# A nanobody interface on a cyanobacterial MerR family regulator

The target, a MerR family DNA-binding transcriptional regulator from Cyanophyceae, possibly a single domain of it: MSDSNLLAIGEVATALSRSIDTIRRWDRQGWLKPSVRQWDGTRLYRADYVAHFKRLLAQGAAPKEALEQIYAQYHTQPEKITAEAS

The starting nanobody (VHH): QVQLVQSGGGLVQAGGSLRLSCAASVRSFIPDLMGWYRQAPGKQRELVADIARGGLAFYADSGKGRFTISRDNAKNTVYLQMNRLKPEDTAVYYCHAFSIFGDDGDAWGQGTQVTVSS

Predicted starting complex, target first:
């Protein structure tokens, strides 16, 4: 699926000024998960989520808190985020 | 660097509606987020709502259920529809643009007064 609103993990790392390993860890922790996973395992992230996530981080939210605020807006709950609230 | 030009605002009675508009100057870049903050006298500037390029909106609690944000990327313009206005909504409203790449910081509009009379 070709979609100009999706970012590869390296682009997310650049956007958030973090290492790719940090973005992978946030995926494992359920704090920032890819929106699409390609058949070859490539992680793709919706740019809209990354933009809101970055803004919340810039305003002082921790990554888990930023994710929780974003998902409260859309009533979409990745499985691990609610279970990992602490 | 993006320049933001606001329109709309003014005086309205409680219960009324207003629509704010903000056009970003065209460079060849569409901001990743566009939105609205507000500042009442003696208070800190606070987010009202912003919306990502793909349409994903984020609302602060103060206007939730009463305010709707939208954007038209072809016109590089963001709109805030404010319904059921209350005197507590009285503030200067500032358009805001934010991009996730590059070294540029935030961009802000000139501000527009919204006054809601009881």
């Amino acid at each position: 699926m070709s979609d100009s609103n999706l970012l590869a993990i390296g682009e997310v790392a650049t956007a958030l000024s973090r290492s790719i390993d940090t973005i992978r860890r946030w995926d494992r922790q359920g704090w920032l998960k890819p929106s699409v996973r390609q058949w070859d395992g490539t992680r793709l992230y919706r740019a809209d989520y990354v933009a809101h996530f970055k803004r919340l981080l810039a305003q002082g939210a921790a990554p888990k808190e930023a994710l929780e605020q974003i998902y409260a807006q859309y009533h979409t709950q990745p499985e691990k985020i609610t279970a990992e609230a602490s | 660097q993006v320049q933001l030009v606001q329109s709309g605002g003014g005086l309205v009675q409680a219960g009324g509606s207003l629509r704010l508009s903000c056009a970003a100057s065209v460079r060849s870049f569409i901001p990743d987020l566009m939105g609205w903050y507000r500042q009442a006298p003696g208070k800190q500037r606070e987010l009202v709502a912003d919306i990502a390029r793909g349409g994903l909106a984020f609302y602060a609690d103060s206007g939730k259920g009463r305010f709707t944000i939208s954007r038209d990327n072809a016109k590089n313009t963001v709109y805030l529809q404010m319904n059921r206005l209350k005197p507590e909504d009285t503030a200067v409203y500032y358009c805001h643009a934010f991009s996730i790449f590059g070294d540029d910081g935030d961009a802000w509009g000139q501000g527009t007064q919204v006054t809601v009379s009881s």

The site is largely helical and centres on the target's D48, A51, H52 and R55. The binder's CDR1 lies over this centre, CDR2 runs across it towards the target's Q69, Q73 and Y74, and CDR3 reaches the target's L7, E11 and A15. Residues are numbered sequentially along each chain, not by an antibody scheme.

All structures here are computed, and every change in binding is a prediction rather than a measurement. Each variant is built on the best design so far and compared with it.

## CDR1 and CDR2 over the centre of the site

The first variant is D50F+G54R, and its predicted engagement of the target wanes sharply. In the starting CDR2, D50 forms a salt bridge with the target's R55, and the backbone of G54 hydrogen-bonds to the target's D48. Phenylalanine removes the charge from the first contact, while arginine adds bulk at the second. The variant cannot be placed on the target with confidence, and either change could be responsible.

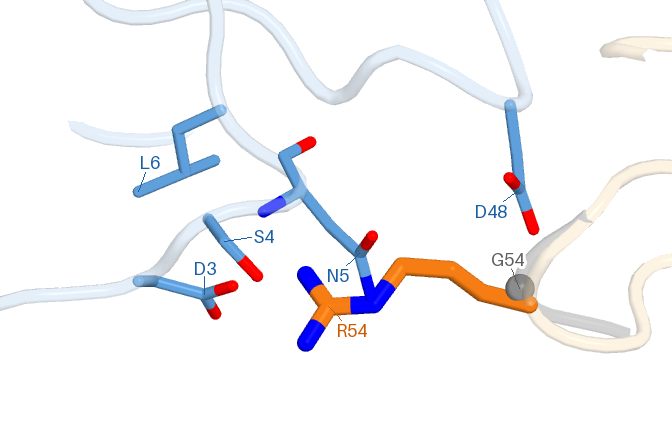
G54R, with the variant laid onto the earlier pose, showing the old side chain in gray, the new one in orange and target residues, including N5, L6 and D48, in blue. Each close-up shows one of several predicted models, with close polar atoms joined by dashes; a bond that most other predictions lack is treated as absent in the text.

With L33F installed, the nanobody is expected to be a far inferior binder. L33, in CDR1, rests against the target's A51, H52 and R55, whereas the phenylalanine variant has no reliable binding geometry. Both side chains are hydrophobic, so the likely difficulty is fitting a broad, rigid ring into this space.

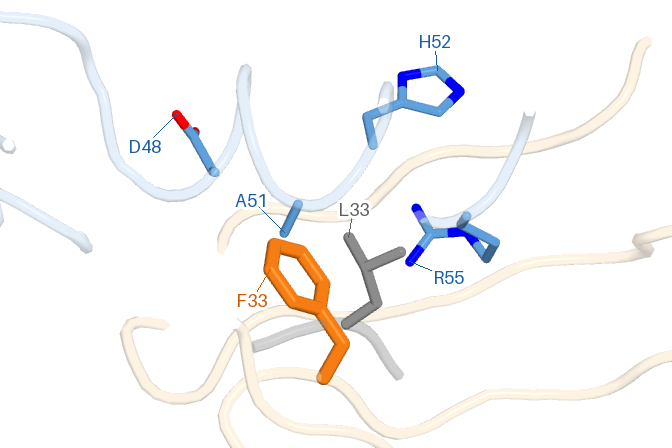
L33F with the target's D48, A51, H52 and R55.

Predicted affinity after L33I+D50P stands far below that of the best design so far, still the starting sequence. Isoleucine reshapes the side chain that meets the target's A51, H52 and R55. Proline removes the salt bridge to R55 and may also distort the strand leading into CDR2. No dependable complex emerges, and this variant cannot separate the two effects.

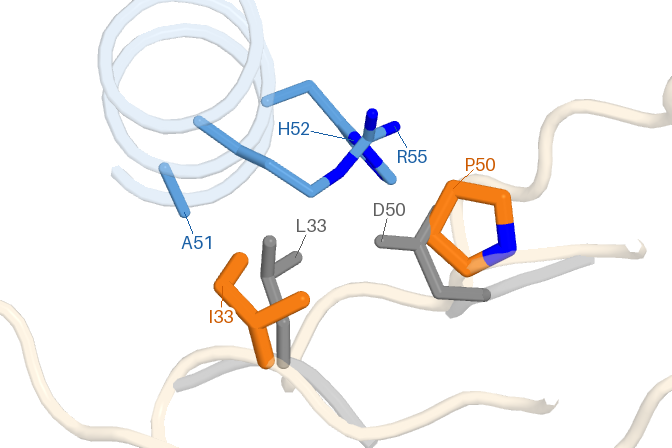
L33I+D50P, laid onto the earlier pose, with the target's A51, H52 and R55.

For F58S, the computed direction of binding is steeply downward. The ring of F58, in CDR2, spans the target's H52, L56, Q69, I70 and Q73. Serine is too small and polar to cover that surface, which plausibly explains why the variant's placement becomes uncertain.

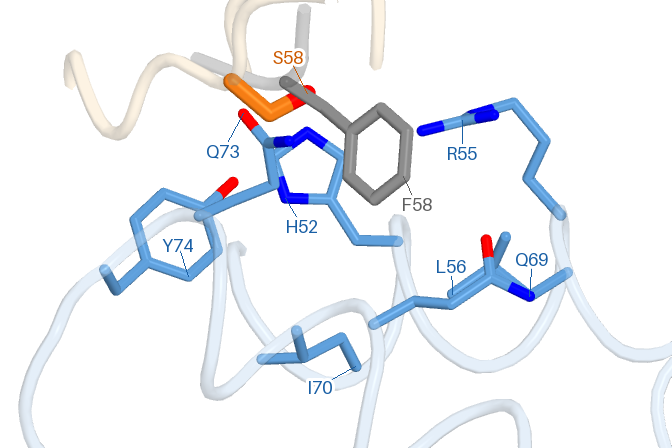
F58S with the target's H52, R55, L56, Q69, I70, Q73 and Y74.

## CDR3 and the target's N-terminal segment

Modelled engagement of the target by the F101R variant intensifies. F101, in CDR3, lies against the target's L7, E11 and A15, presenting an uncharged ring to a carboxylate. Arginine keeps the packing on L7, forms a salt bridge with E11 and hydrogen-bonds to the target's backbone at S4 and L6. It appears to suit this mixed surface because it combines an aliphatic stem with a charged tip that donates hydrogen bonds.

Elsewhere, the binder's D32 comes against the target's A47 and D48, and its D50 gains a hydrogen bond to the target's H52. The losses include packing between binder L33 and target R55, and a hydrogen bond from framework Y37 to target Q59. F101R is carried forward.

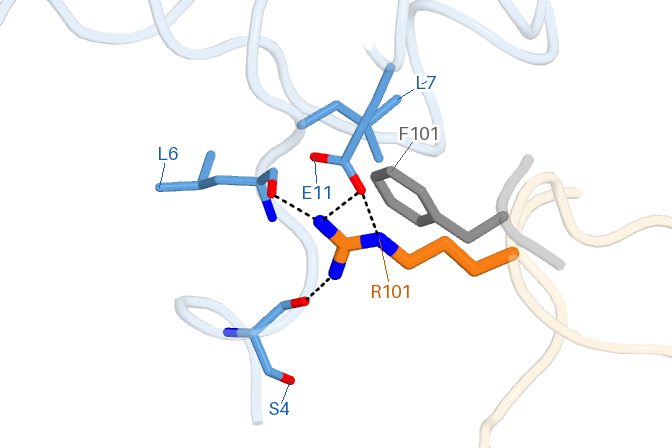
F101R, with the old binder laid onto the new pose, beside the target's S4, L6, L7 and E11.

## Side chains around the target's H52 and R55

With L33Y installed, the design is predicted to be an inferior binder. Leucine now contacts the target's A51 and H52, but tyrosine retains only A51, and the nanobody shifts. Framework residues Y37 and R45 gain contacts around the target's A58 and Q59, while the binder's D32 loses its packing and D50 its hydrogen bond to H52. As with phenylalanine, an aromatic ring seems to fit poorly, and the new framework contacts evidently do not compensate.

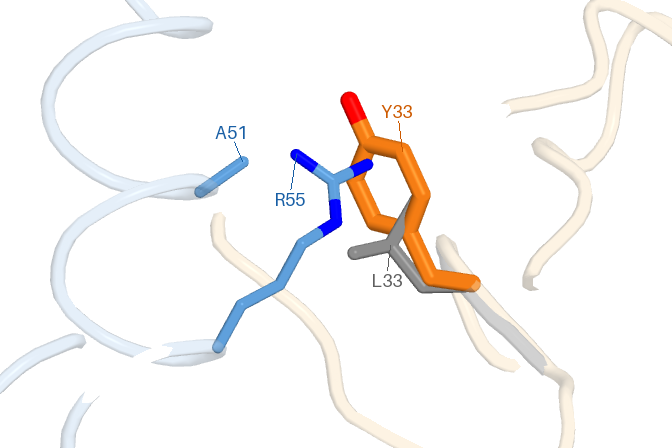
L33Y, with the old binder laid onto the new pose, beside the target's A51 and R55.

Computed affinity after F58E falls far below that of the best design so far, the F101R variant. There, F58 lies against the target's L56, Q69 and Q73. Glutamate keeps Q73 and forms a salt bridge with the target's R55, but gives up L56 and Q69. A backbone hydrogen bond between the binder's A57 and the target's Q77 also disappears. An ion pair thus seems a poor exchange for the ring's broad nonpolar surface.

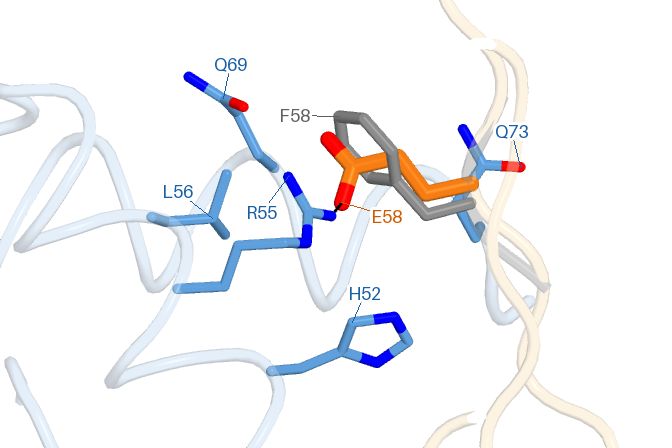
F58E with the target's H52, R55, L56, Q69 and Q73.

D50H sends predicted binding steeply downward. Aspartate both hydrogen-bonds to the target's H52 and pairs with its R55, whereas histidine merely rests against them. The binder's L33 and F98 gain packing on R55, and its D106 forms a replacement salt bridge, while the bond between binder A57 and target Q77 is lost. Since another acid does not rescue the variant, the value of D50 probably lies in placing a compact carboxylate where it serves both H52 and R55.

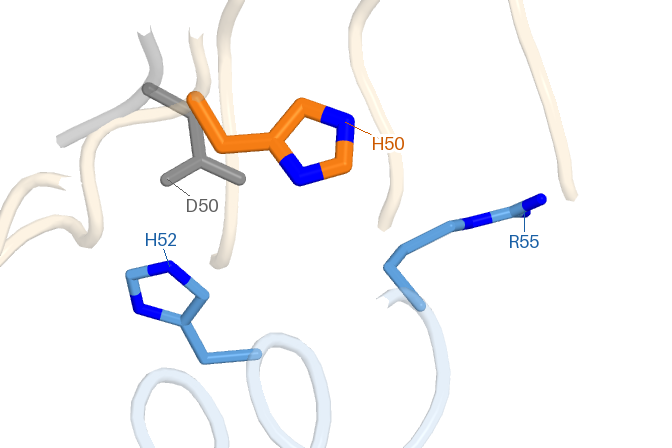
D50H with the target's H52 and R55.

Engagement by the L33I variant is predicted to wane. Isoleucine touches the target's A51 and H52 just as leucine does, and CDR2 even gains packing on the target's H52, I70 and Q73. The contacts do not explain the decline, although branching next to the backbone may alter the fit. The loss is milder than for L33I+D50P, which hints at a cost from proline, but the two variants have different parents.

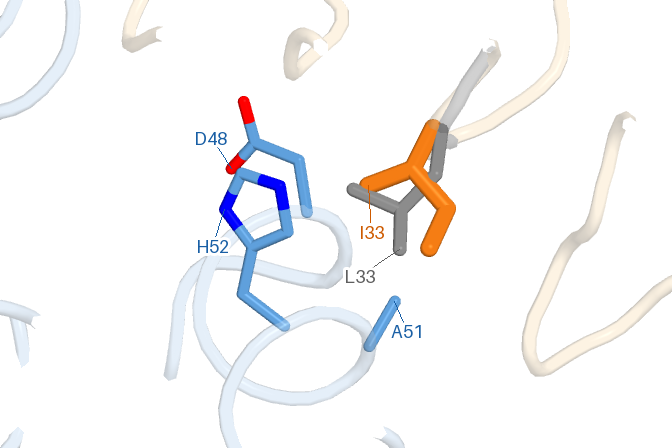
L33I with the target's D48, A51 and H52.

With F58N installed, the nanobody is modelled as a far inferior binder. Asparagine touches the target's H52 but abandons the ring's contacts with L56, Q69 and Q73. The binder's own L56 picks up the target's I70 and Q73, while its A57 again loses the bond to target Q77. Like serine and glutamate, this polar side chain appears unable to stand in for the ring.

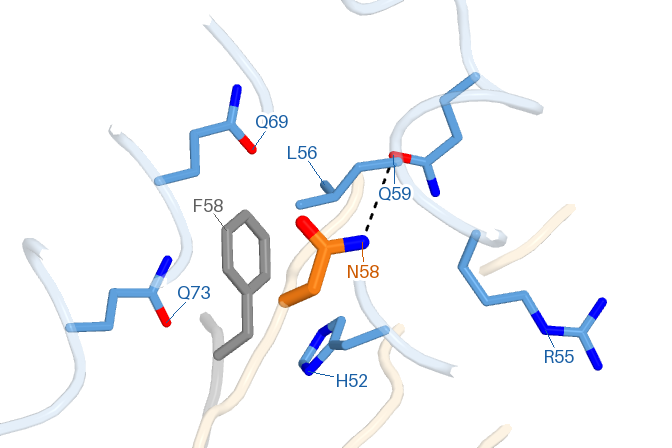
F58N with the target's H52, R55, L56, Q59, Q69 and Q73.

## The loops around the target's A47 and D48

Predicted affinity after D32S+R101V stands far below that of the best design so far. Serine shortens the CDR1 residue that meets the target's A47 and D48. Valine can supply neither the salt bridge from R101 to the target's E11 nor its hydrogen bonds to the target's backbone. The variant has no trustworthy docked position. Losing arginine is a plausible cause, but D32S may contribute.

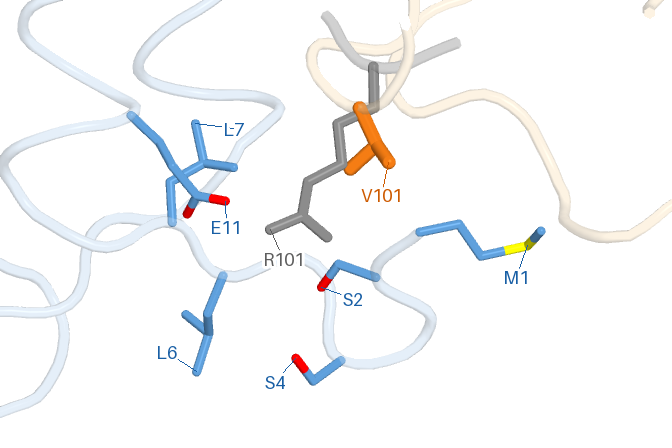
R101V with target residues including S4, L6, L7 and E11.

For A57M+I100L, the predicted direction is upward. In CDR2, methionine preserves alanine's backbone hydrogen bond to the target's Q77 and adds side-chain packing against it. In CDR3, leucine keeps isoleucine's contacts with the target's A15, V50 and A51, and exchanges L7 for A47, so an aliphatic residue still covers this nonpolar patch.

The binder's Y37 regains its hydrogen bond to target Q59, and its L33 and L56 return to target R55 and D48, respectively. Binder residues D32 and R53 lose packing around the target's D48. Better surface fit may explain the gain, but neither change can be credited alone. Both are carried forward with F101R.

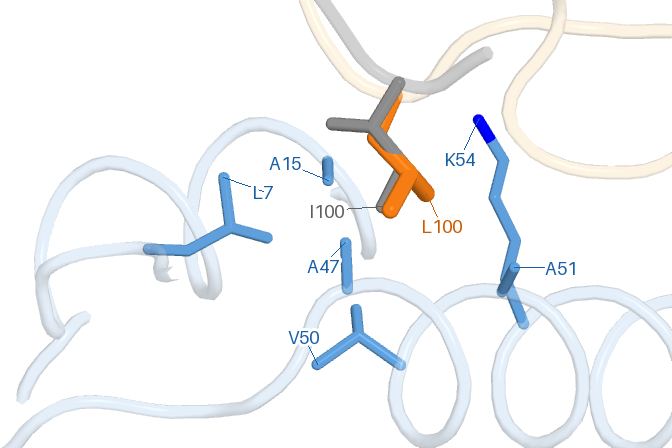
I100L with the target's L7, A15, A47, V50, A51 and K54.

Computed engagement of the target by the A52T variant intensifies. The binder's A52, in CDR2, only packs against the target's D48. Threonine keeps that contact, adds a hydrogen bond to D48 and reaches the target's H52. Its hydroxyl and methyl groups appear to supply a polar partner and extra packing with little added bulk. Although the binder's L33 loses contact with target A51, this variant becomes the best design so far.

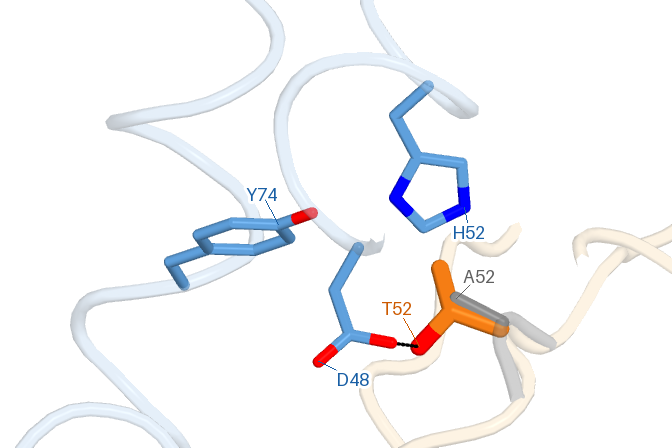
A52T with the target's D48, H52 and Y74.

## The two flanks of the site

With Y59H+L100W installed, the design is expected to be a far inferior binder. The binder's Y59 hydrogen-bonds to the target's Q73 through its backbone, which histidine could in principle also do. L100 now sits among the target's L7, A15, A47, V50 and A51, where tryptophan may be too large. Crowding is only an inference, because the changes come together and the complex cannot be modelled with confidence.

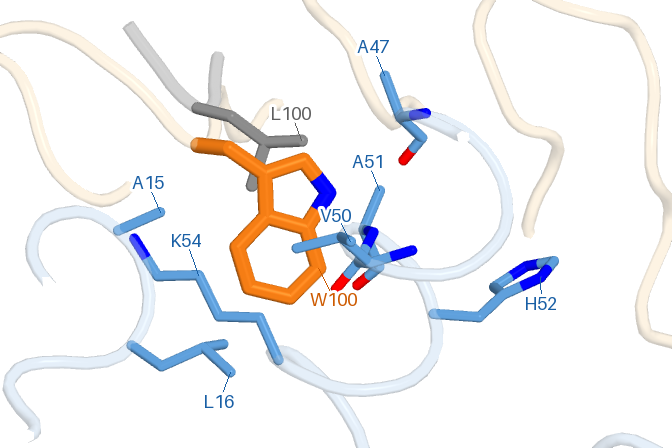
L100W, laid onto the earlier pose, with target residues including A15, A47, V50 and A51.

Modelled affinity after F58P lies far below that of the best design so far. In that design, the ring covers the target's H52, R55, L56, Q69 and Q73, whereas the proline variant finds no credible placement. Proline is nonpolar but short, and it constrains the backbone between residues that hydrogen-bond to the target's Q77 and Q73. Together with the polar replacements, it suggests that the ring's reach matters.

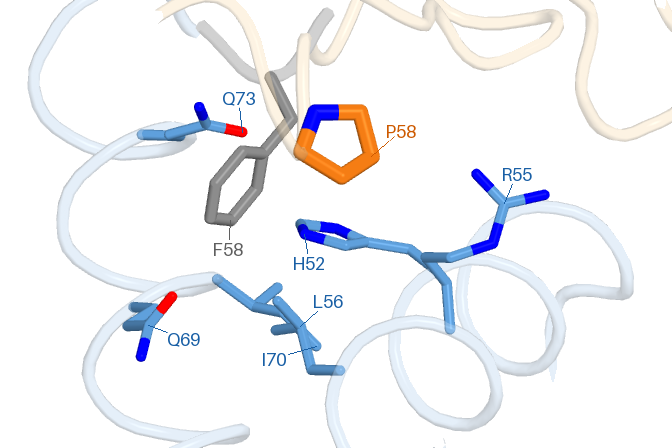
F58P with the target's H52, R55, L56, Q69, I70 and Q73.

D50P+R101Q takes predicted binding sharply downward. Proline removes the carboxylate that engages the target's H52 and R55. Glutamine might still hydrogen-bond near the target's L6, but lacks the charge to form a salt bridge with E11. The binding geometry is left unresolved, and the loss cannot be divided between the changes.

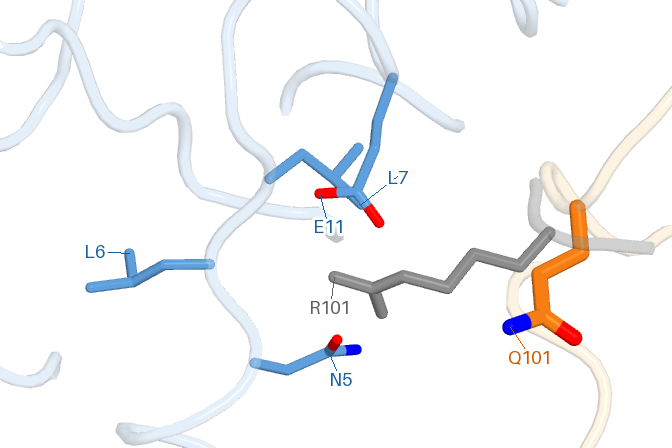
R101Q, laid onto the earlier pose, with the target's N5, L6, L7 and E11.

## The interface as a whole

The best design overall is A52T+A57M+I100L+F101R. It is predicted to bind far better than the starting nanobody, and its interface is modelled with confidence.

Its sequence: QVQLVQSGGGLVQAGGSLRLSCAASVRSFIPDLMGWYRQAPGKQRELVADITRGGLMFYADSGKGRFTISRDNAKNTVYLQMNRLKPEDTAVYYCHAFSLRGDDGDAWGQGTQVTVSS

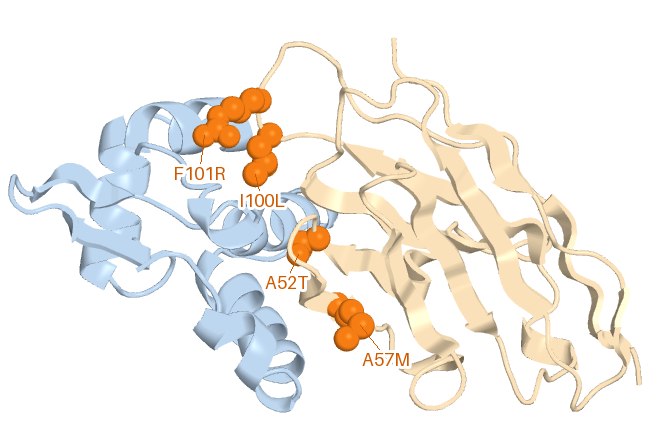
The whole final complex, with the target in pale blue, the binder in pale orange and the side chains that differ from the start as orange spheres.

At the centre of the site, the predictions favor aspartate at binder position 50, engaging the target's H52 and R55, with leucine at 33 packing alongside and threonine at 52 hydrogen-bonding to the target's D48. On the CDR2 flank, they favor phenylalanine at 58 across the target's L56, Q69 and Q73, amid backbone hydrogen bonds from binder residues 54, 55, 57 and 59. On the CDR3 flank, they favor arginine at 101 for the target's E11 and nearby backbone. Leucine at 100, on the patch around the target's A15 and V50, and methionine at 57, against its Q77, are supported only as a pair.

The predictions argue against aromatic residues or isoleucine at binder position 33, small or polar residues at 58, and giving up the carboxylate at 50. Tryptophan at 100 and valine or glutamine at 101 are also suspect, although each appears only alongside another change. This target seems to want closely fitted nonpolar side chains, with charges placed where they meet a partner without displacing that packing.